A tyrosine on one of the target's strands anchors this site, with a second tyrosine beside it, a nonpolar patch nearby and several acidic side chains around them. The target is a DUF7448 domain-containing protein from Campylobacter, and the 76-residue minibinder meets it with two helices. Every structure and binding outcome here is computed rather than measured.

Target sequence: MKITEYGIDLGIVFDNGNVLYDYHEQDCCEHNYADWEQLEKHALNYNFDEETFKIIPNDYGFRFGDKNRTFFIPCYSEQDGYYSDEVTISYVDKDDNVLLEINTKGE

Starting binder: SRILAPEERRAILRAGLRELEEAIAEARRRGVEEETLRKAYRRFKRLAIPAYKDGRVEALEAVRRELDRLIAELRQ

The two are predicted to dock like this:
Amino acid sequence: MKITEYGIDLGIVFDNGNVLYDYHEQDCCEHNYADWEQLEKHALNYNFDEETFKIIPNDYGFRFGDKNRTFFIPCYSEQDGYYSDEVTISYVDKDDNVLLEINTKGE
Amino acid sequence: SRILAPEERRAILRAGLRELEEAIAEARRRGVEEETLRKAYRRFKRLAIPAYKDGRVEALEAVRRELDRLIAELRQ
């Protein structure tokens, strides 16, 4: 599968209709998010192996990819330190079934 | 069909996302279950991501209509 669309502050759409996106259950005043604009350009030409597709939390962000290659997306938490810094990264199919989900931290 | 500048598309979609997040926060306070809230968020992103790349006014108007529908459903 290949990336067809990616967007500012929103996520990634693959050509099979699957979506990778960020979510945070906001408690109050924090803004926790993934910076999708940091997606490496080589990812746009990469053909992902659907069977080994994975998401890995990593160093204030996450990596996504397959058994052969992964790409990094940084995550941030805009707050004064009183709230959760958690960012949920979810991968869903075209029928809205959650295929993979991880929690990571925003910096 | 008019194609909006990238900054104009970005502003529209960011404002829409913030509107949805406010509606989600309100619905959460009323006890709407988290899966329902996440589903609404996902449906918005599925439409908004392609509309950002498309850039046509019609694509952004379609996002606006879906956003209004999602917010109305959350307020039921």

Each candidate changes the parent, the best binder so far.

## Candidate 1

What do E to Q at position 34 and I to E at position 49 do?

Result: The pair is expected to hurt, and no reliable complex emerges. Binder I49 covers target L10, G11 and V13, beside E5. Glutamate would probably bury a charge near another acid, though neither change is tested alone.

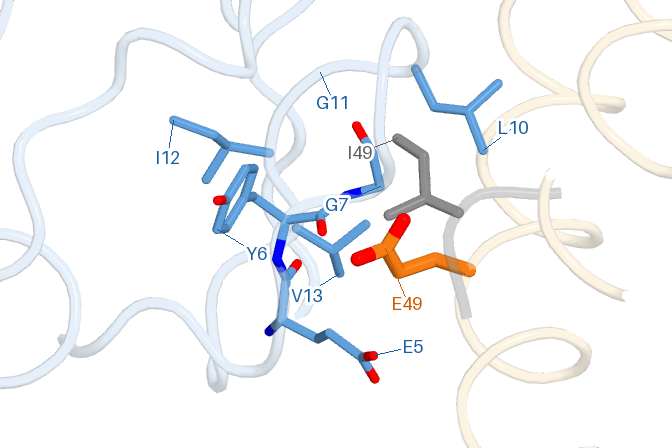
I to E at position 49, old side chain gray and new orange, with target residues including E5, L10 and V13 in blue. Dashes in these pictures mark polar contacts in a single prediction; the text goes by what most predictions agree on, which may be fewer bonds.

## Candidate 2

How about R to N at position 38 with K to Q at position 45?

Result: Predicted affinity is much lower. The parent's R38 and K45 form salt bridges with target E101 and D22, respectively. Neutral amides cannot replace those charge pairs, which may be why the binder's placement becomes uncertain.

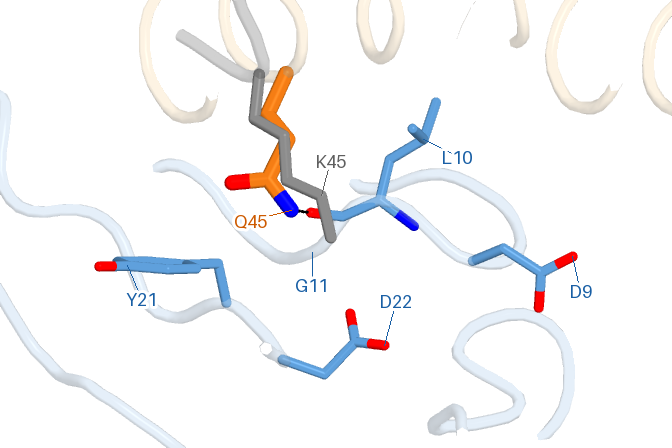
K to Q at position 45, with target L10, Y21 and D22.

## Candidate 3

What follows from R to M at position 14 and K to L at position 39?

Result: The prediction is about level. Methionine trades a salt bridge with target D9 for packing against it, while leucine only grazes target D96. That bridge seems dispensable here, and the parent stays.

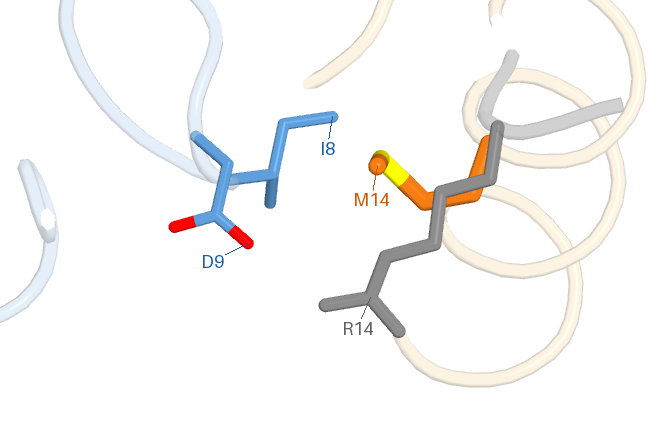
R to M at position 14, with target I8 and D9.

## Candidate 4

What about L to Y at position 37 and R to F at position 42?

Result: Predicted binding hardly moves, and neither change is kept. Phenylalanine gives up a hydrogen bond to target Y21 and a salt bridge with D96, but adds packing on V19. Tyrosine gains a hydrogen bond to target E25, so gains and losses may cancel.

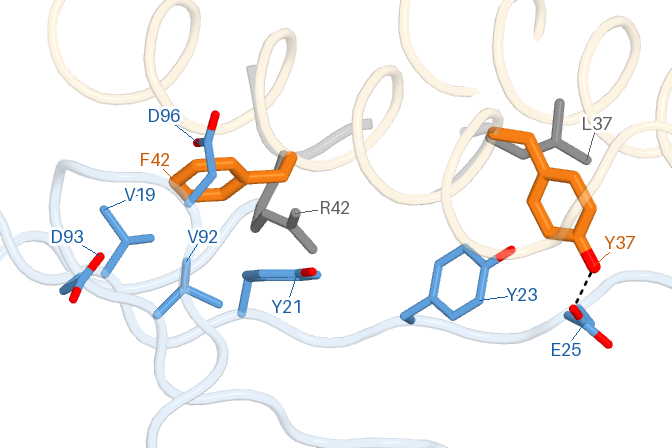
R to F at position 42 and L to Y at position 37, with target V19, Y21, E25 and D96.

## Candidate 5

How does E to Y at position 34 fare?

Result: The modelled interaction is about as strong, so the parent stands. Tyrosine still rests on target Y23 and E25, and removes a negative charge near E25. Lost hydrogen bonds to target Y23, from this position and binder R28, may offset that relief.

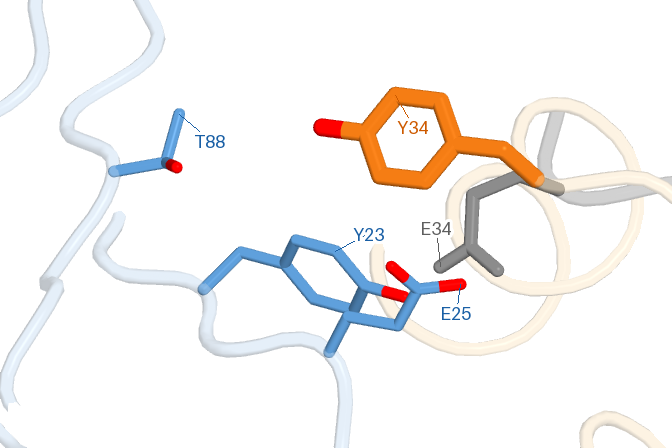
E to Y at position 34, with target Y23 and E25.

## Candidate 6

What happens with E to K at position 34 and Y to M at position 52?

Result: This candidate is predicted to bind better and becomes the parent. Lysine turns a like-charge encounter with target E25 into a salt bridge, while position 52 shifts from target I8 to G7. Binder R18 also gains a hydrogen bond to target H31. The charge reversal is a plausible cause, but its share is unknown.

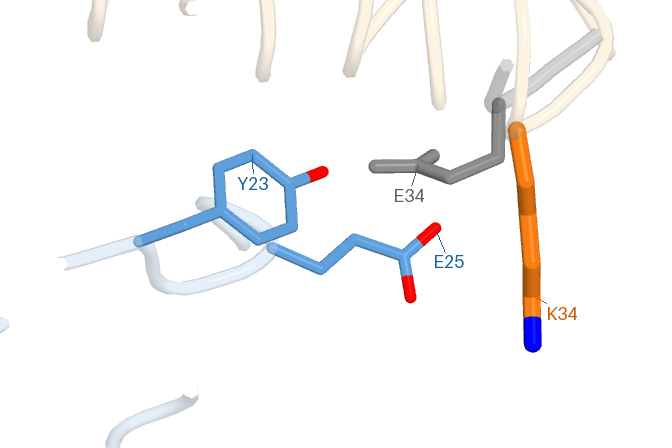
E to K at position 34, with target Y23 and E25.

## Candidate 7

Where do Y to K at position 41 and A to V at position 48 lead?

Result: The candidate comes out far behind in the prediction, without a dependable binding arrangement. Lysine removes a ring that lay against target Y21 and Y23, and valine adds bulk near target L10. Either could be responsible.

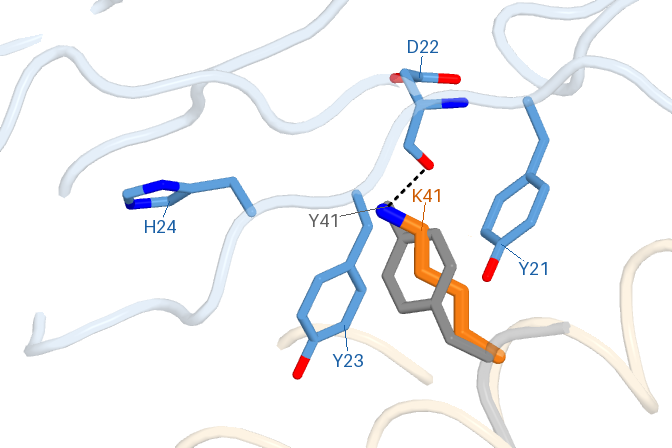
Y to K at position 41, with target Y21 and Y23.

## Candidate 8

What comes of R to H at position 10 and Y to N at position 41?

Result: Predicted affinity is higher, and both changes carry forward. Histidine stays against target I8 but loses arginine's salt bridge with target E37. Asparagine touches only Y23 of the target's tyrosine pair. Elsewhere, binder R38 gains a hydrogen bond to target S90, and binder I49 reaches target I12. Smaller side chains may let the helices settle differently.

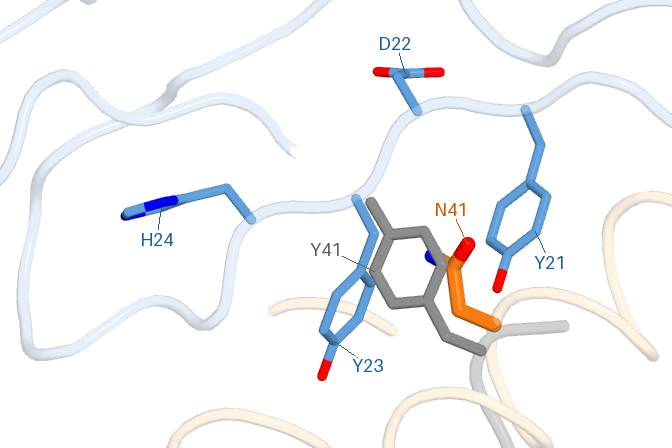
Y to N at position 41, with target Y21 and Y23.

## Candidate 9

What does F to N at position 44 do?

Result: The modelled interaction gets much weaker, and the binder cannot be placed reliably. Its F44 only brushes target L10, so direct contacts explain little. The ring may instead support the binder's own fold.

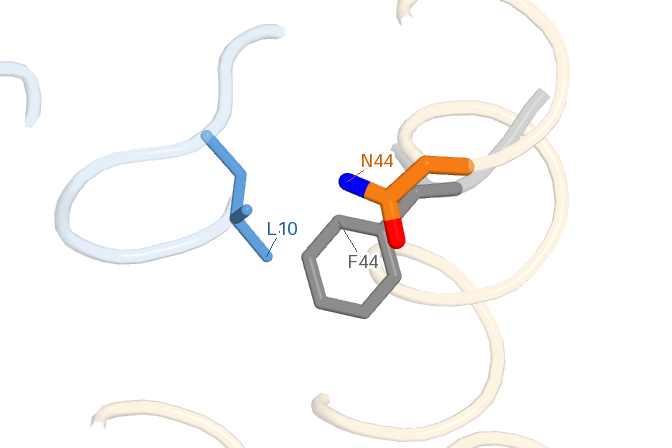
F to N at position 44, with target L10.

## Candidate 10

How about K to Y at position 34?

Result: The change is expected to help, and it joins the parent. Here lysine merely leans on target E25, whereas tyrosine covers both Y23 and E25. Binder K39 also gains a salt bridge with target D96. Tyrosine was level with glutamate in candidate 5, so its value appears to depend on its surroundings and on what it replaces.

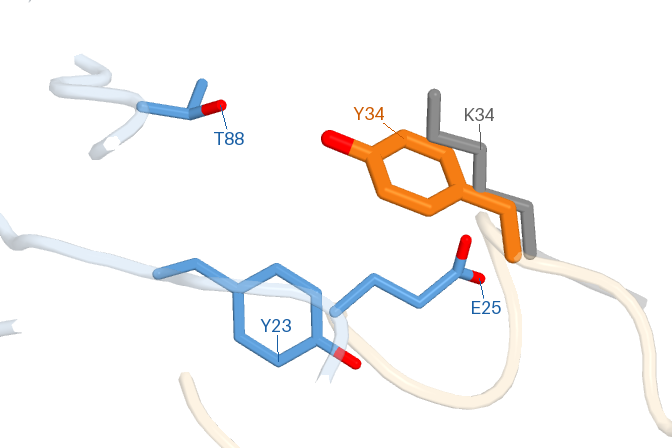
K to Y at position 34, with target Y23 and E25.

## Candidate 11

What follows from R to F at position 38?

Result: The candidate is predicted to bind much worse. Phenylalanine lies against target Y21, Y23 and S90, but the salt bridge to E101 disappears. Extra packing seems a poor substitute for that charge pair.

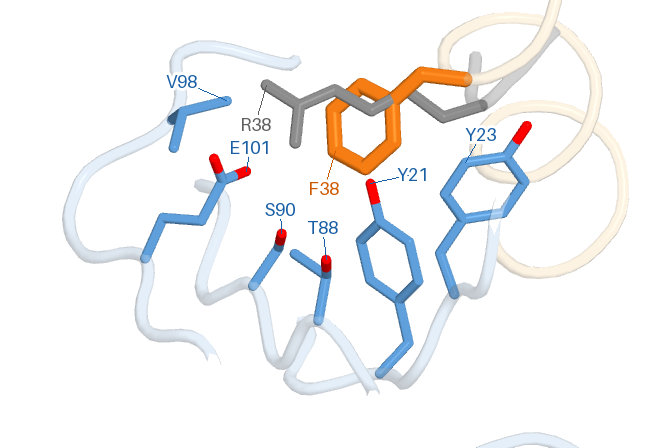
R to F at position 38, with target Y21, Y23, S90 and E101.

## Candidate 12

How do L to A at position 37 and I to Y at position 49 fare?

Result: They are expected to hurt considerably. Tyrosine adds hydrogen bonds to the backbone of target G11 and I12, and position 37 remains peripheral. However, binder R28 loses its links to target Q26 and D27, perhaps because the larger ring shifts the binder.

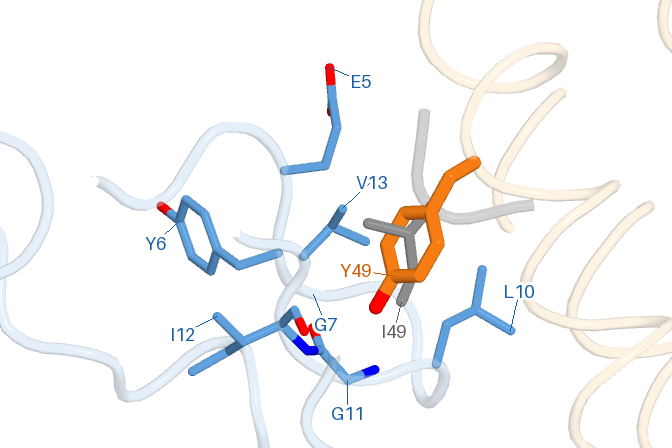
I to Y at position 49, with target L10, G11, I12 and V13.

## Candidate 13

What about L to M at position 17?

Result: Predicted affinity falls sharply. The side chain moves from target D9 to L10, and binder R18 stops packing against target H31. These modest differences do not explain so large a drop.

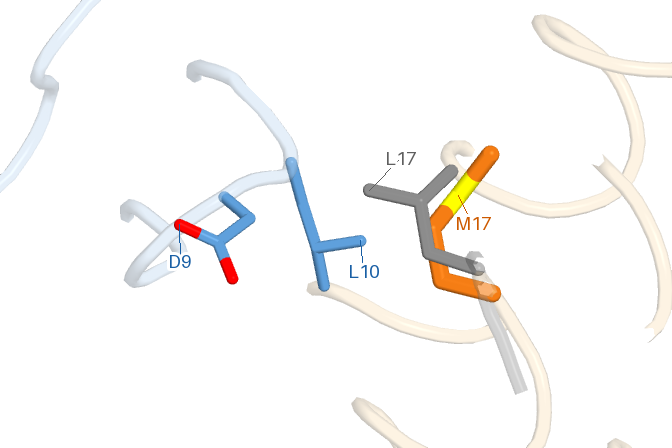
L to M at position 17, with target D9 and L10.

## Candidate 14

What happens with R to Q at position 18 and I to Y at position 49?

Result: The pair lands far behind in the prediction. Glutamine loses arginine's hold on target H31. Tyrosine forms hydrogen bonds to the target backbone but no longer packs against E5, Y6 or I12. Both candidates with this tyrosine do badly, suggesting a poor fit, although each has a second change.

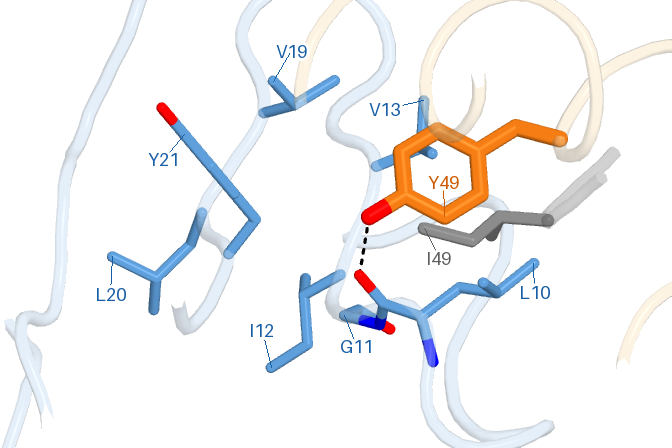
I to Y at position 49, with target L10, G11 and V13.

## Candidate 15

Where do L to S at position 37 and I to L at position 49 lead?

Result: The modelled interaction gets weaker. Leucine keeps most of the patch but misses target E5 and I12, while serine just skims target Y23. Isoleucine's shape may matter. So may binder L37, since binder R28 loses the same links as in candidate 12.

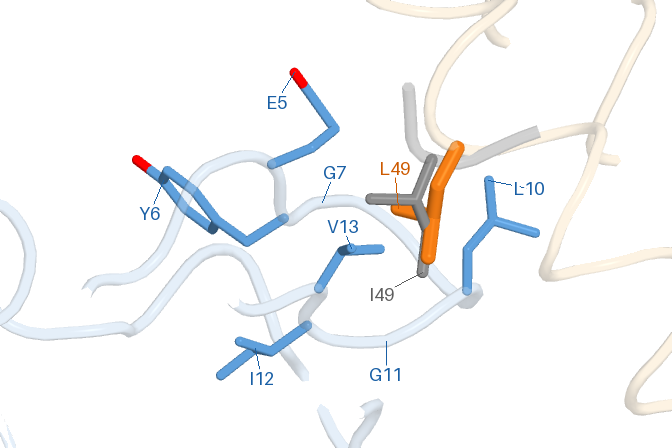
I to L at position 49, with target E5, L10, I12 and V13.

## Candidate 16

What does N to R at position 41 do?

Result: It is expected to hurt greatly, and yields no trustworthy complex. The parent's compact asparagine sits against target Y23. Together with the lysine in candidate 7, this suggests that long, positive side chains do not suit the spot.

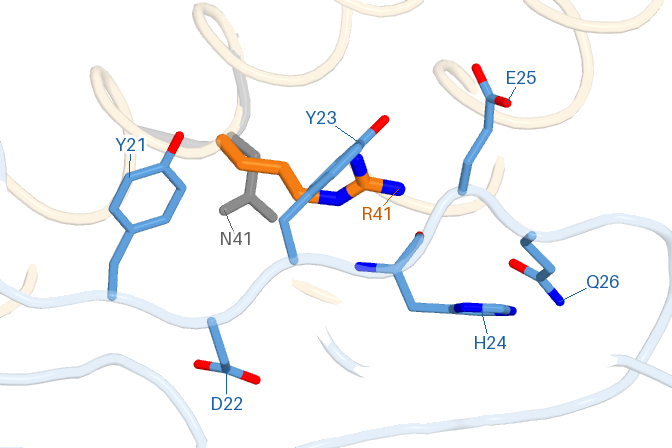
N to R at position 41, laid onto the parent's pose, with target Y21, D22 and Y23.

## Candidate 17

What comes of E to Q at position 21 and K to R at position 45?

Result: Predicted binding is far worse. Arginine keeps the salt bridge with target D22 and adds a hydrogen bond to the backbone of target L10, while binder position 21 stays marginal. Binder K39 loses its bridge to target D96, but the contacts offer no clear explanation.

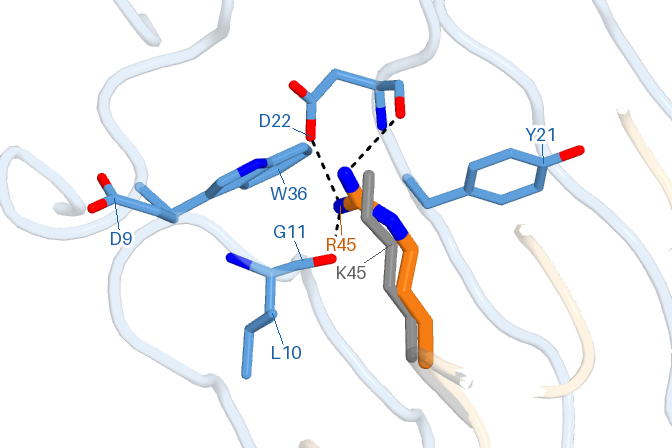
K to R at position 45, with target L10, Y21 and D22.

## Candidate 18

How about R to I at position 28 with K to R at position 45?

Result: Predicted affinity is much lower. Isoleucine still touches target E25 but forfeits salt bridges with E25 and D27 and a hydrogen bond to the Q26 backbone. Arginine again pairs with target D22. Its presence in two large losses hints that lysine fits better, though the change is never isolated.

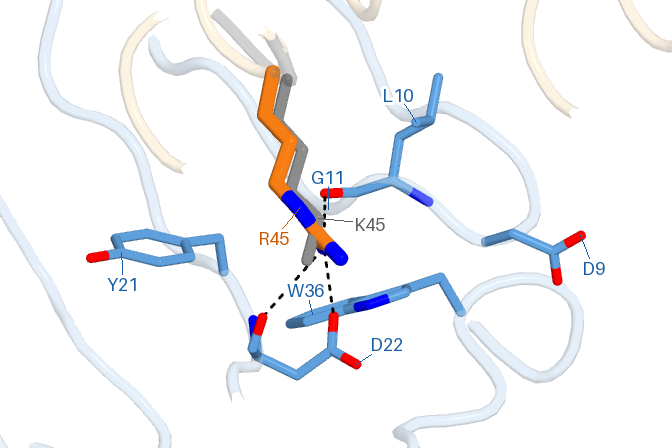
K to R at position 45, beside target L10, Y21 and D22.

## What this target wants

Candidate 10 is the best overall, with a confidently modelled interface and far better predicted binding than the start. It carries R to H at position 10, E to Y at position 34 (by way of K), Y to N at position 41 and Y to M at position 52.

Final binder: SRILAPEERHAILRAGLRELEEAIAEARRRGVEYETLRKANRRFKRLAIPAMKDGRVEALEAVRRELDRLIAELRQ

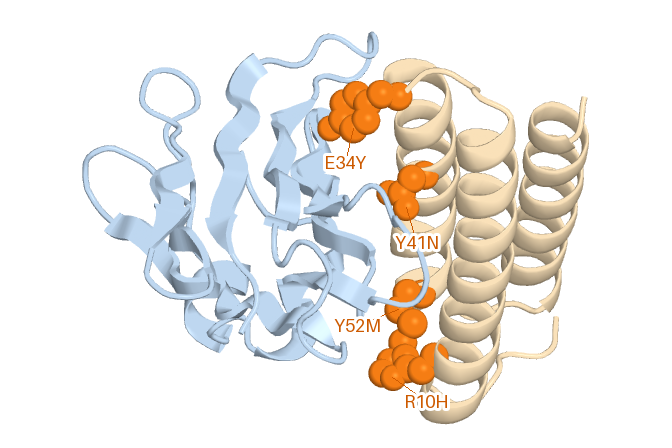
The final complex, target pale blue and binder pale orange, with side chains that differ from the start as orange spheres.

The predictions favor positive charges matched to particular target acids: binder R38 with E101, probably binder K45 with D22, and binder R28 with E25 and D27. They favor isoleucine at position 49 over the target's nonpolar patch from L10 to V13. Around target Y23, the preferred combination is tyrosine at position 34 and a compact asparagine at position 41.

They also favor keeping binder L17 and F44, despite their sparse target contacts. They argue against long, positive side chains at position 41, phenylalanine at position 38 and, on the evidence of paired changes, replacing binder K45 or putting an acid or a large ring at position 49.